The target was a translation initiation factor from a Saprospiraceae bacterium. Its binding site spanned strands bearing both basic and acidic side chains, the loops and helix beside them, and part of the N-terminal region. The binder was a helical minibinder of 91 residues.

Target sequence: MNKKNKPLNDLSQLNLAYSTNPNQSFDQEDDEVEISPKNKQKIRVRLDTRLRAGKAVTRIDGLEESDKVLEEMCKKFKQKCGVGGSVKEGEIMIQGDHVQKIIAELISLGYKDTKRSGG

Starting binder sequence: SEEEEEAEEMAEIAGMDEEERERKIRYLLRRLKKHPEMMADLKEAVKSGKLDEETVERLREKYAHSPEGYMKYRVLRHVIHLLMAKRAAQQ

Folding the sequences together gives this model.
Amino acid sequence: MNKKNKPLNDLSQLNLAYSTNPNQSFDQEDDEVEISPKNKQKIRVRLDTRLRAGKAVTRIDGLEESDKVLEEMCKKFKQKCGVGGSVKEGEIMIQGDHVQKIIAELISLGYKDTKRSGG
Amino acid sequence: SEEEEEAEEMAEIAGMDEEERERKIRYLLRRLKKHPEMMADLKEAVKSGKLDEETVERLREKYAHSPEGYMKYRVLRHVIHLLMAKRAAQQ
């Protein structure tokens, strides 16, 4: 059975979707799978020196996966790069400059719209 | 740079069709539900009709005082930009 949410057709529907109604819930991961296909996810990998006091961090942004999947991916990237890392607010952060290695790995996993971004 | 990140976010949004935009909005709202304060800020912006860049800047000032705060702000900014694009597409 296809249980996808209906498209939102106007702003009034959107307002209702996230109102303060206590009976509304957007947390449906257990019973409904809304999966963005890997090749439709627009992944951008960038080097960042702002978030760790000048230390280089490779940031992976644009993934539309559950936190469980993000943590599993983070573990694999940490192991492959031999460094630490974490998941923060839907991004995967890997210590150091590993942009090209991570892009190659993401593409091999099926995330074909993966590019380097930012400075 | 932060400016480049925001420009790329806006370019991504401009390239979305309606179905992709709605899916992204629902995904990001699920992430926001884990942070009641951020959800409250979004709801206030919707109620007041202030889905605009002034609100984005105010939320940056509110949250982006630490690396963790910046990451929260980025989620809010993304949702607000998607909602602005949805509003524009419906006119």

All structures and binding outcomes described here were computed, not measured. Each trial altered the best design so far, called the parent. Target residues are labelled as such, and all others belong to the binder.

## Trial 1: R31->H

R31->H, in helix 2, caused a large predicted loss and was rejected. The arginine had formed a salt bridge with target D67 and rested against target G90. With histidine, the binder could not be placed reliably. Histidine is shorter and mostly neutral, so it probably lacked both the reach and the charge to pair with the aspartate.

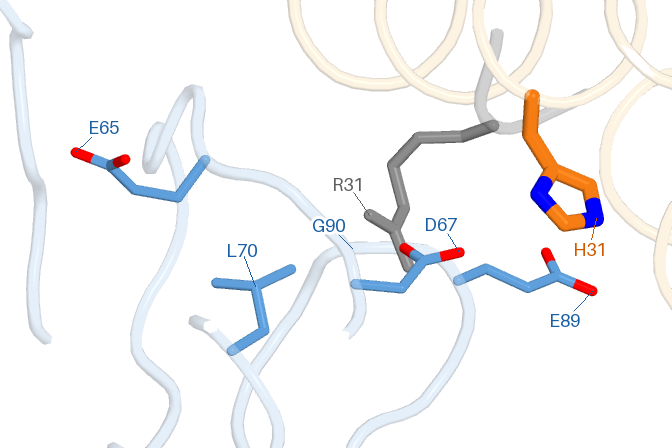
R31->H near target D67, E89 and G90, with the old side chain in gray, the new one in orange and target residues in blue. Dashes in these pictures mark polar contacts in a single prediction; a bond that most other predictions lack is treated as absent in the text.

## Trial 2: K47->R

Predicted binding was essentially unchanged by K47->R in helix 3, and the parent stayed. The lysine had no consistent partner, and the arginine only grazed target L11. As the binder shifted, M71 met target L51, while E20 lost its salt bridge to target K42 and E22 stopped packing against target L8.

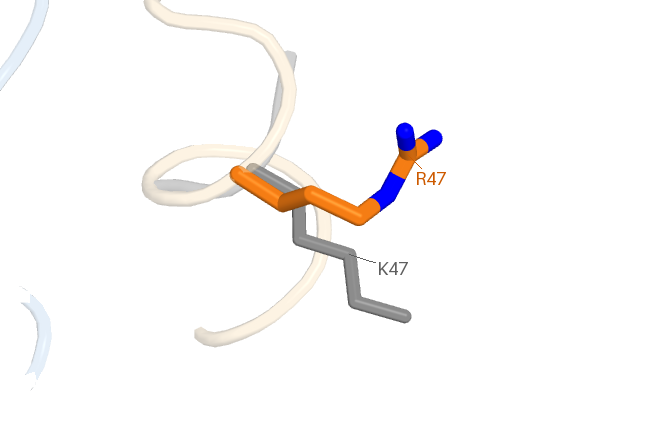
K47->R, with the old binder overlaid on the new pose and no target residue near enough to draw.

## Trial 3: H78->R

H78->R, in helix 5, made no appreciable predicted difference and was not kept. Unlike the histidine, the arginine reached target D61 and E91 to form salt bridges. However, the binder moved: E20 settled against target K42, while E22 and K86 lost contacts with target L8. The gains and losses may have cancelled.

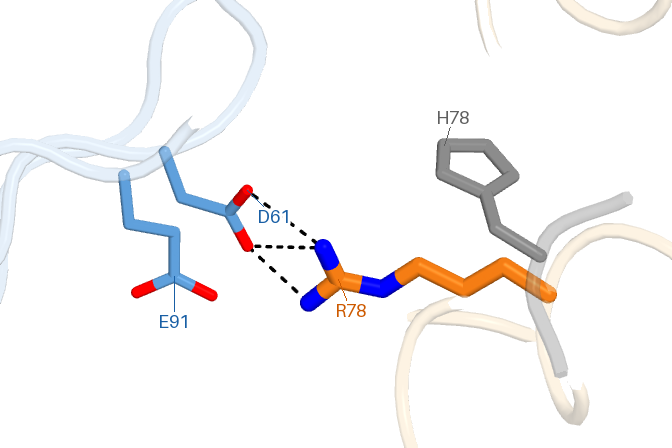
H78->R beside target D61 and E91.

## Trial 4: P67->Q

P67->Q, in helix 5, gave a far poorer predicted binder and was discarded. The proline had sat against target L51, and the variant had no dependable binding pose. A compact, nonpolar ring suits a leucine neighbour and also restricts the backbone, so either packing or local shape could have suffered with a long, flexible glutamine.

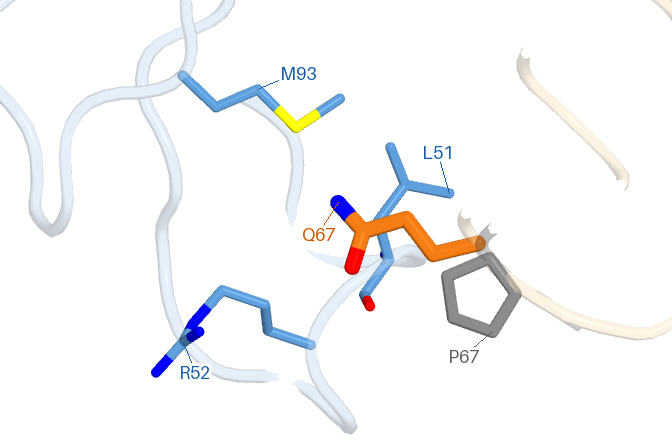
P67->Q overlaid on the parent's pose, near target L51, R52 and M93.

## Trial 5: I25->L

The modelled interface improved with I25->L in helix 2, and this variant became the parent. Neither side chain touched the target consistently, and elsewhere Y70 lost its packing against target R50, so the contacts did not explain the result. Leucine favors helices more than the beta-branched isoleucine does, which may have helped.

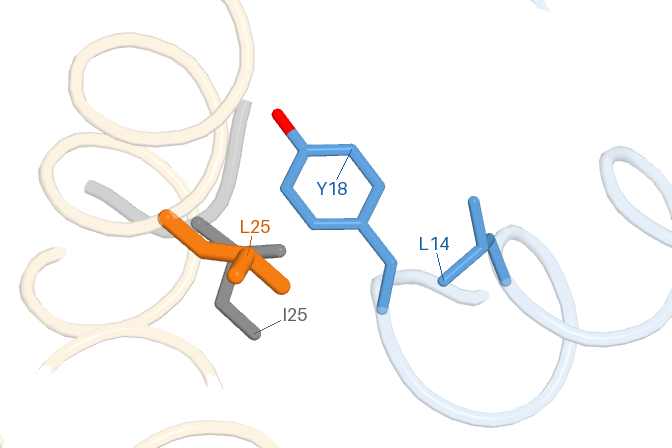
I25->L with target L14 and Y18.

## Trial 6: K24->R

K24->R, in helix 2, was predicted to diminish binding and was dropped. Both residues lay against target E64 and formed a salt bridge with it. Lysine, however, hydrogen-bonded to the backbone of target G62, whereas arginine bonded to that of target L63. E8 also lost its hydrogen bond to target S117. Since the charge was preserved, this loop seemed to prefer the smaller tip of lysine.

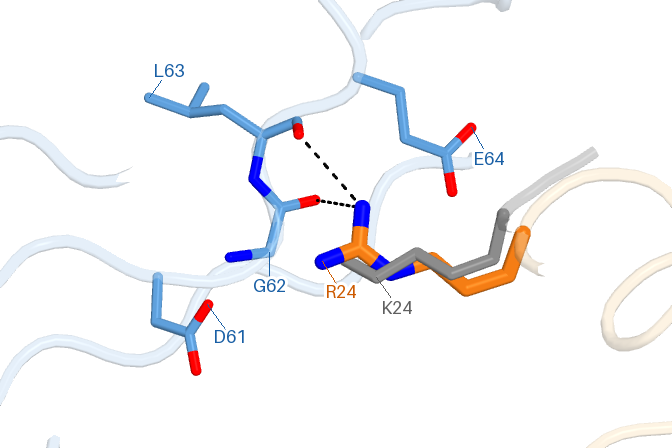
K24->R alongside target G62, L63 and E64.

## Trial 7: L25->W

With L25->W, the design was expected to be a weaker binder, so leucine stayed. Tryptophan reached target N15 from a position that had lacked a stable contact, and R87 met target L11. The binder also shifted, suggesting that making room for the large ring cost more than the added contacts returned.

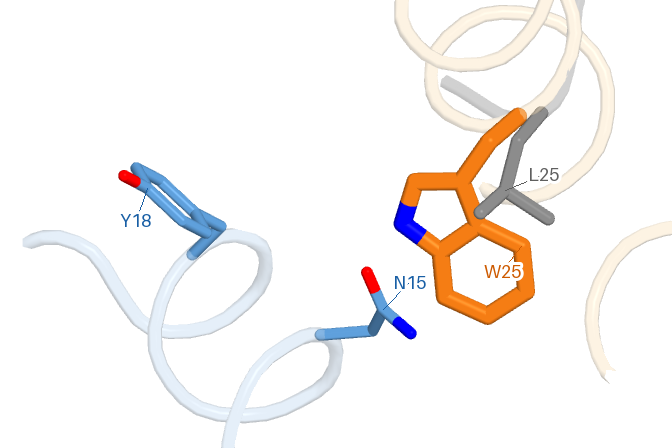
L25->W near target N15 and Y18.

## Trial 8: E12->D + E20->Q + R26->K + K47->R

E12->D + E20->Q + R26->K + K47->R brought a predicted gain, and all four changes entered the parent. In helix 1, the shorter D12 kept the salt bridge to target R44 and added packing against target K42. In helix 2, Q20 exchanged a salt bridge with target K42 for a hydrogen bond to the backbone of target K40, while K26 gave up arginine's hydrogen bond and packing with target Y18. Position 47 remained without a steady partner.

The binder shifted, perhaps into a better fit along target K40 to R44, but no single change could be credited.

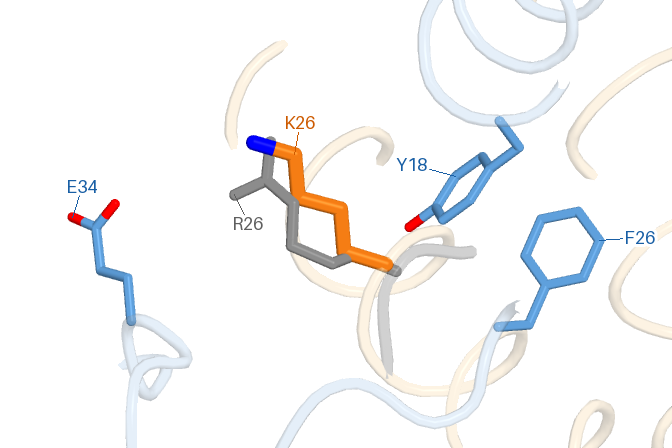
R26->K with target Y18, F26 and E34.

## Trial 9: E5->L + E8->Q + M39->F + Q90->D

The modelled interface held level under E5->L + E8->Q + M39->F + Q90->D, and the parent was retained. In helix 1, L5 still lay against target R46, losing the salt bridge to target R59 but also the like-charge approach to target D48. Q8 moved from target S117 to target R44. Position 39, in helix 3, stayed out of contact, and D90, in helix 5, let go of target P7 and L8. In the shifted pose P67 left target L51, but a new salt bridge between R30 and target E29 may have helped compensate.

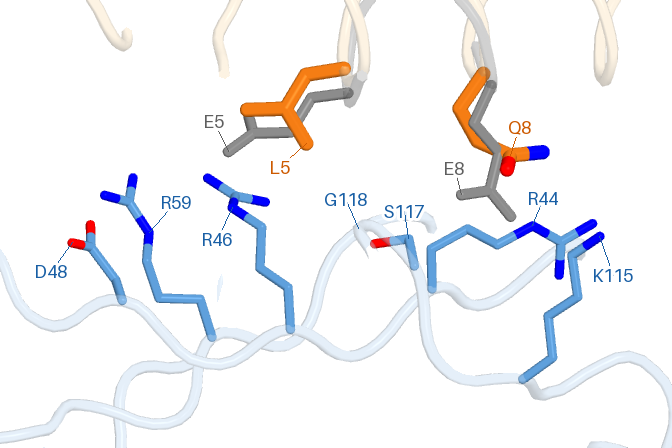
E5->L + E8->Q among target R44, R46, D48, R59 and S117.

## Trial 10: E5->V + E8->M + L29->Y + L83->K

A large predicted loss followed E5->V + E8->M + L29->Y + L83->K, and the set was rejected. The binder adopted a different pose. V5 lost target R46 and R59, and M8 left target S117 to brush target L51. Y29 in helix 2 and K83 in helix 5 found no lasting partners, where the leucines had grazed target L14 and rested on target D10, respectively. Removing acids from helix 1 may have loosened its hold on the basic strands, although trial 9 had tolerated losing the same charges.

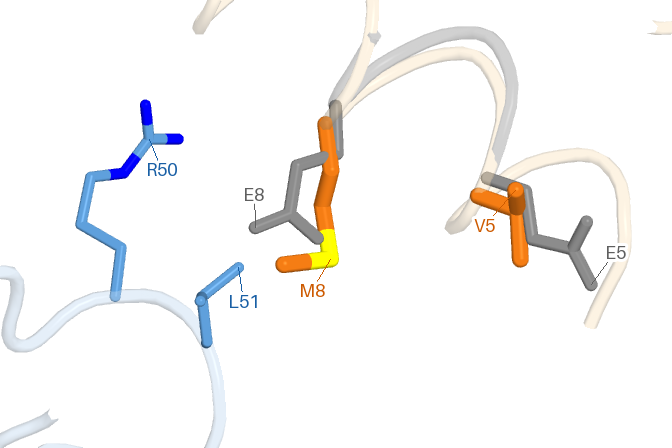
E5->V + E8->M near target R50 and L51, with the old binder overlaid on the new pose.

## Trial 11: R30->D

R30->D, in helix 2, left predicted binding much the same and was not adopted. The arginine had leaned on target V33, whereas the aspartate made no regular contact and the binder shifted. Tolerance of a full charge reversal suggested that this position contributed little, unlike its neighbour R31.

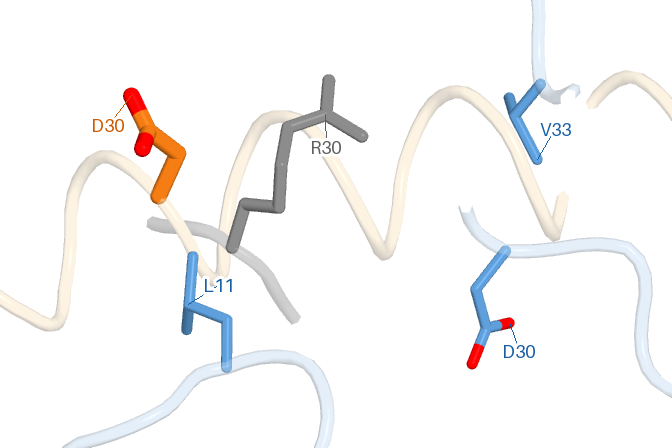
Binder R30->D with target L11, D30 and V33.

## Trial 12: E5->V + E18->D + R30->Y + V46->A

E5->V + E18->D + R30->Y + V46->A yielded a poorer predicted binder, leaving the parent in place. V5 still touched target R46 but could not form a salt bridge with target R59. In helix 3, A46 lost valine's hydrophobic contact with target L11. Y30 packed against target E29 and V33 and hydrogen-bonded to target D30, while position 18, in helix 2, remained uninvolved. As the pose shifted, E8 and Q20 lost their hydrogen bonds to the target. These scattered losses plausibly outweighed what the tyrosine added.

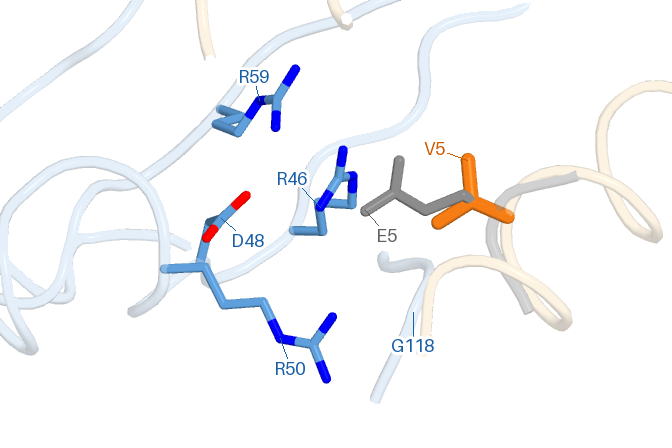
E5->V near target R46, D48, R50 and R59.

## Trial 13: Y70->G

Y70->G, in helix 5, produced neither a predicted gain nor a loss and was not kept. The tyrosine had only skimmed target L51, so its ring apparently offered little. The binder adjusted: M71 traded target E91 for target K88, and R74 lost its salt bridge to target D61 while approaching the like-charged target R50. This region evidently allowed some rearrangement.

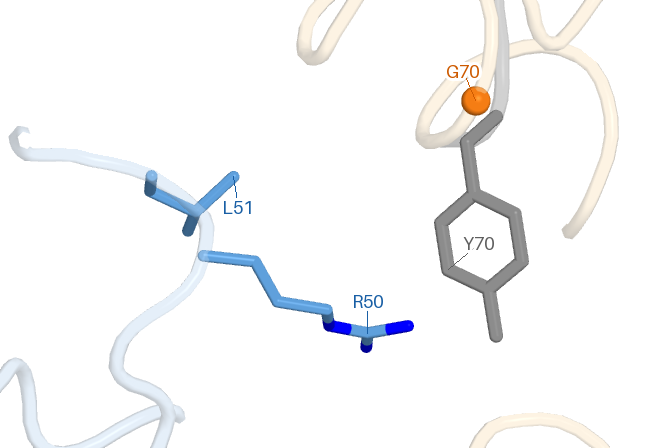
Y70->G beside target R50 and L51.

## Trial 14: Q20->E + L29->M + K34->N + L83->W

The modelled interface deteriorated sharply with Q20->E + L29->M + K34->N + L83->W, and none was carried forward. E20 lost the hydrogen bond to the backbone of target K40, and the short, neutral N34 in helix 2 lost the salt bridge to target D67. M29 made only glancing contacts, while W83 moved from target D10 onto target Q13 and L14. Weaker pairing with target D67 would echo trial 1, but that cause was not isolated.

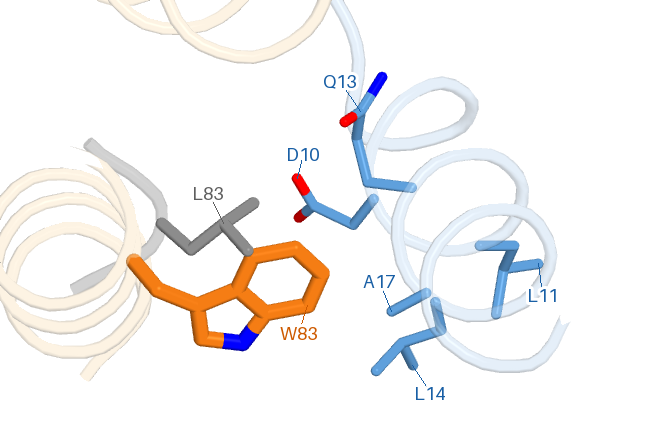
L83->W with target D10, Q13 and L14.

## Trial 15: E4->Q + D12->Q + K34->V + Y70->I

E4->Q + D12->Q + K34->V + Y70->I was predicted to diminish binding greatly and was discarded. No trustworthy pose emerged. In the parent, E4 of helix 1 had hydrogen-bonded to the backbone of target G119, D12 had paired with target R44, K34 had paired with target D67, and Y70 had lightly touched target L51. Removing complementary charges from both helices 1 and 2 may have left too little to orient the binder.

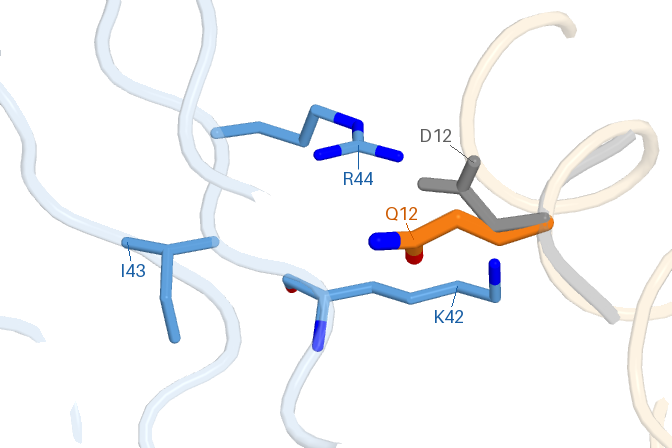
D12->Q overlaid on the parent's pose, beside target K42, I43 and R44.

## Trial 16: E2->S + E8->Q + R31->Y + L83->F

The variant carrying E2->S + E8->Q + R31->Y + L83->F was expected to be a much weaker binder and was rejected. Its position on the target was too uncertain to assign contacts. Previously, E2 of helix 1 had formed a salt bridge with target R50, E8 had bonded to target S117, and L83 had rested on target D10. Tyrosine could not reproduce the salt bridge from R31 to target D67, a likely contributor given trial 1, though the other changes may also have mattered.

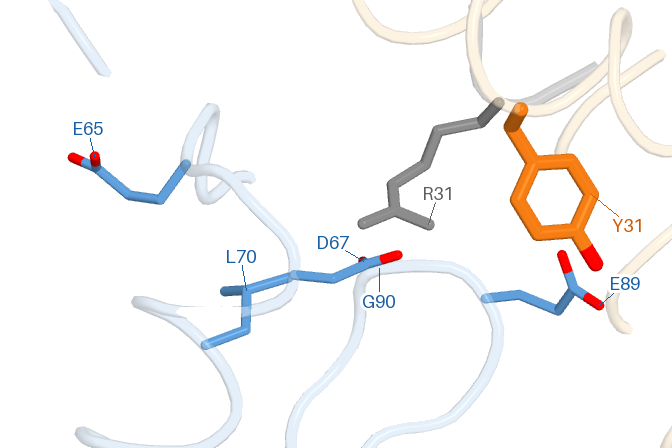
R31->Y overlaid on the parent's pose, near target D67, E89 and G90.

## Trial 17: E4->T + K24->H + P67->N + L83->W

E4->T + K24->H + P67->N + L83->W led to a predicted loss, so the parent stood. T4 lost the hydrogen bond to target G119. H24 hydrogen-bonded to target E64, but gave up both the salt bridge there and the backbone bond to target G62, consistent with that loop preferring lysine. N67 stayed against target L51 and bonded to its backbone, so replacing proline did not always abolish the pose. W83 kept target D10 and added target L14.

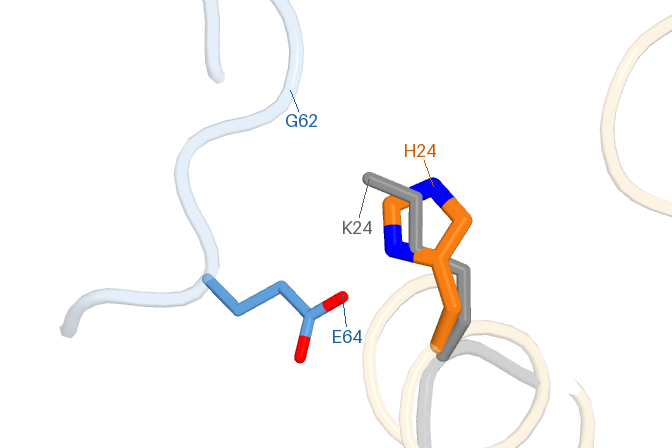
K24->H beside target G62 and E64.

## Trial 18: S1->L

S1->L, at the binder's N-terminus, made a poorer predicted binder and was dropped. Serine had no persistent contact, and leucine only brushed target R50 as the pose shifted. So faint a contact offered no clear explanation.

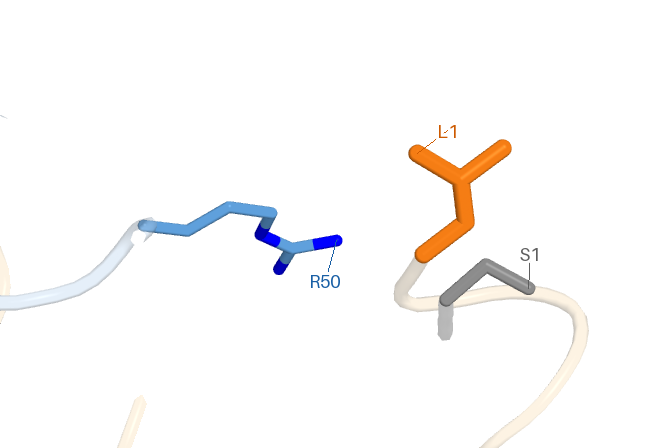
S1->L near target R50.

## Trial 19: E2->N + E5->R + K33->R + L51->T

Under E2->N + E5->R + K33->R + L51->T, the modelled interface deteriorated, and the parent was kept. N2 lost the salt bridge to target R50. R5 lost that to target R59 and brought positive charge close to target R46 and R50, probably creating repulsion. In helix 2, R33 replaced packing against target F26 with hydrogen bonds to the backbones of target F26 and Q28. The binder's loop position 51 stayed out of contact. The pose shifted, and K24 lost its salt bridge to target E64, another possible cost.

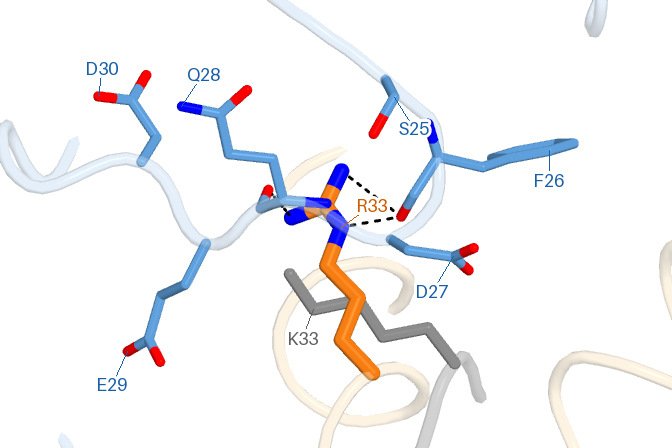
K33->R alongside target F26, D27 and Q28.

## The best design and what the target favored

The best predicted binder came from trial 8 and differed from the start by E12->D + E20->Q + I25->L + R26->K + K47->R. Its interface was modelled with confidence.

Final binder sequence: SEEEEEAEEMADIAGMDEEQRERKLKYLLRRLKKHPEMMADLKEAVRSGKLDEETVERLREKYAHSPEGYMKYRVLRHVIHLLMAKRAAQQ

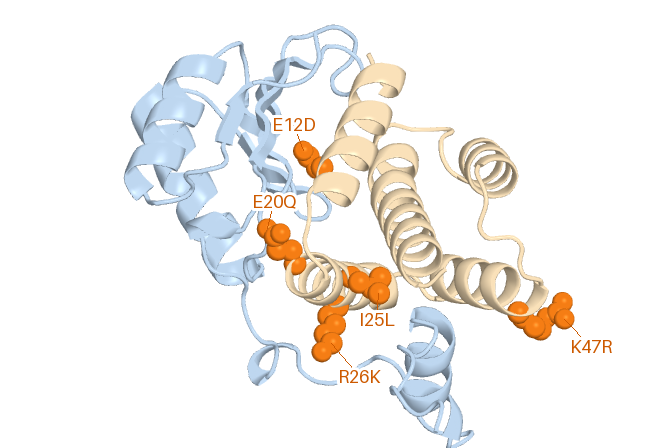
The whole final complex, with the target in pale blue, the binder in pale orange and side chains that differ from the start as orange spheres.

The predictions favored a binder whose charges matched each part of the site. On helix 2, the clearest preferences were arginine at 31, facing target D67, and lysine at 24, meeting target G62 and E64. K34 also paired with target D67, though it was altered only in combinations. Leucine at 25 was preferred to isoleucine or tryptophan, despite having no steady contact.

On helix 1, the favored design set the acids E2, E5 and D12 against target R50, R59 and R44, respectively. That evidence also came from combined changes, and leucine at 5 was tolerated in one. On helix 5, compact P67 suited target L51. Y27, M71 and R74 supplied aromatic, hydrophobic and charged contacts, but were never varied. Positions 30, 47, 70 and 78 each tolerated the single change tried there.

The predictions argued against replacing R31 or K24, putting glutamine at 67 or leucine at 1, and, less certainly, removing the charge at 34 or pointing a positive side chain at the target's arginines. Extra contacts from bulky residues did not by themselves improve predicted binding. The modelled target favored side chains with the charge and length to reach their partners while preserving the rest of the interface.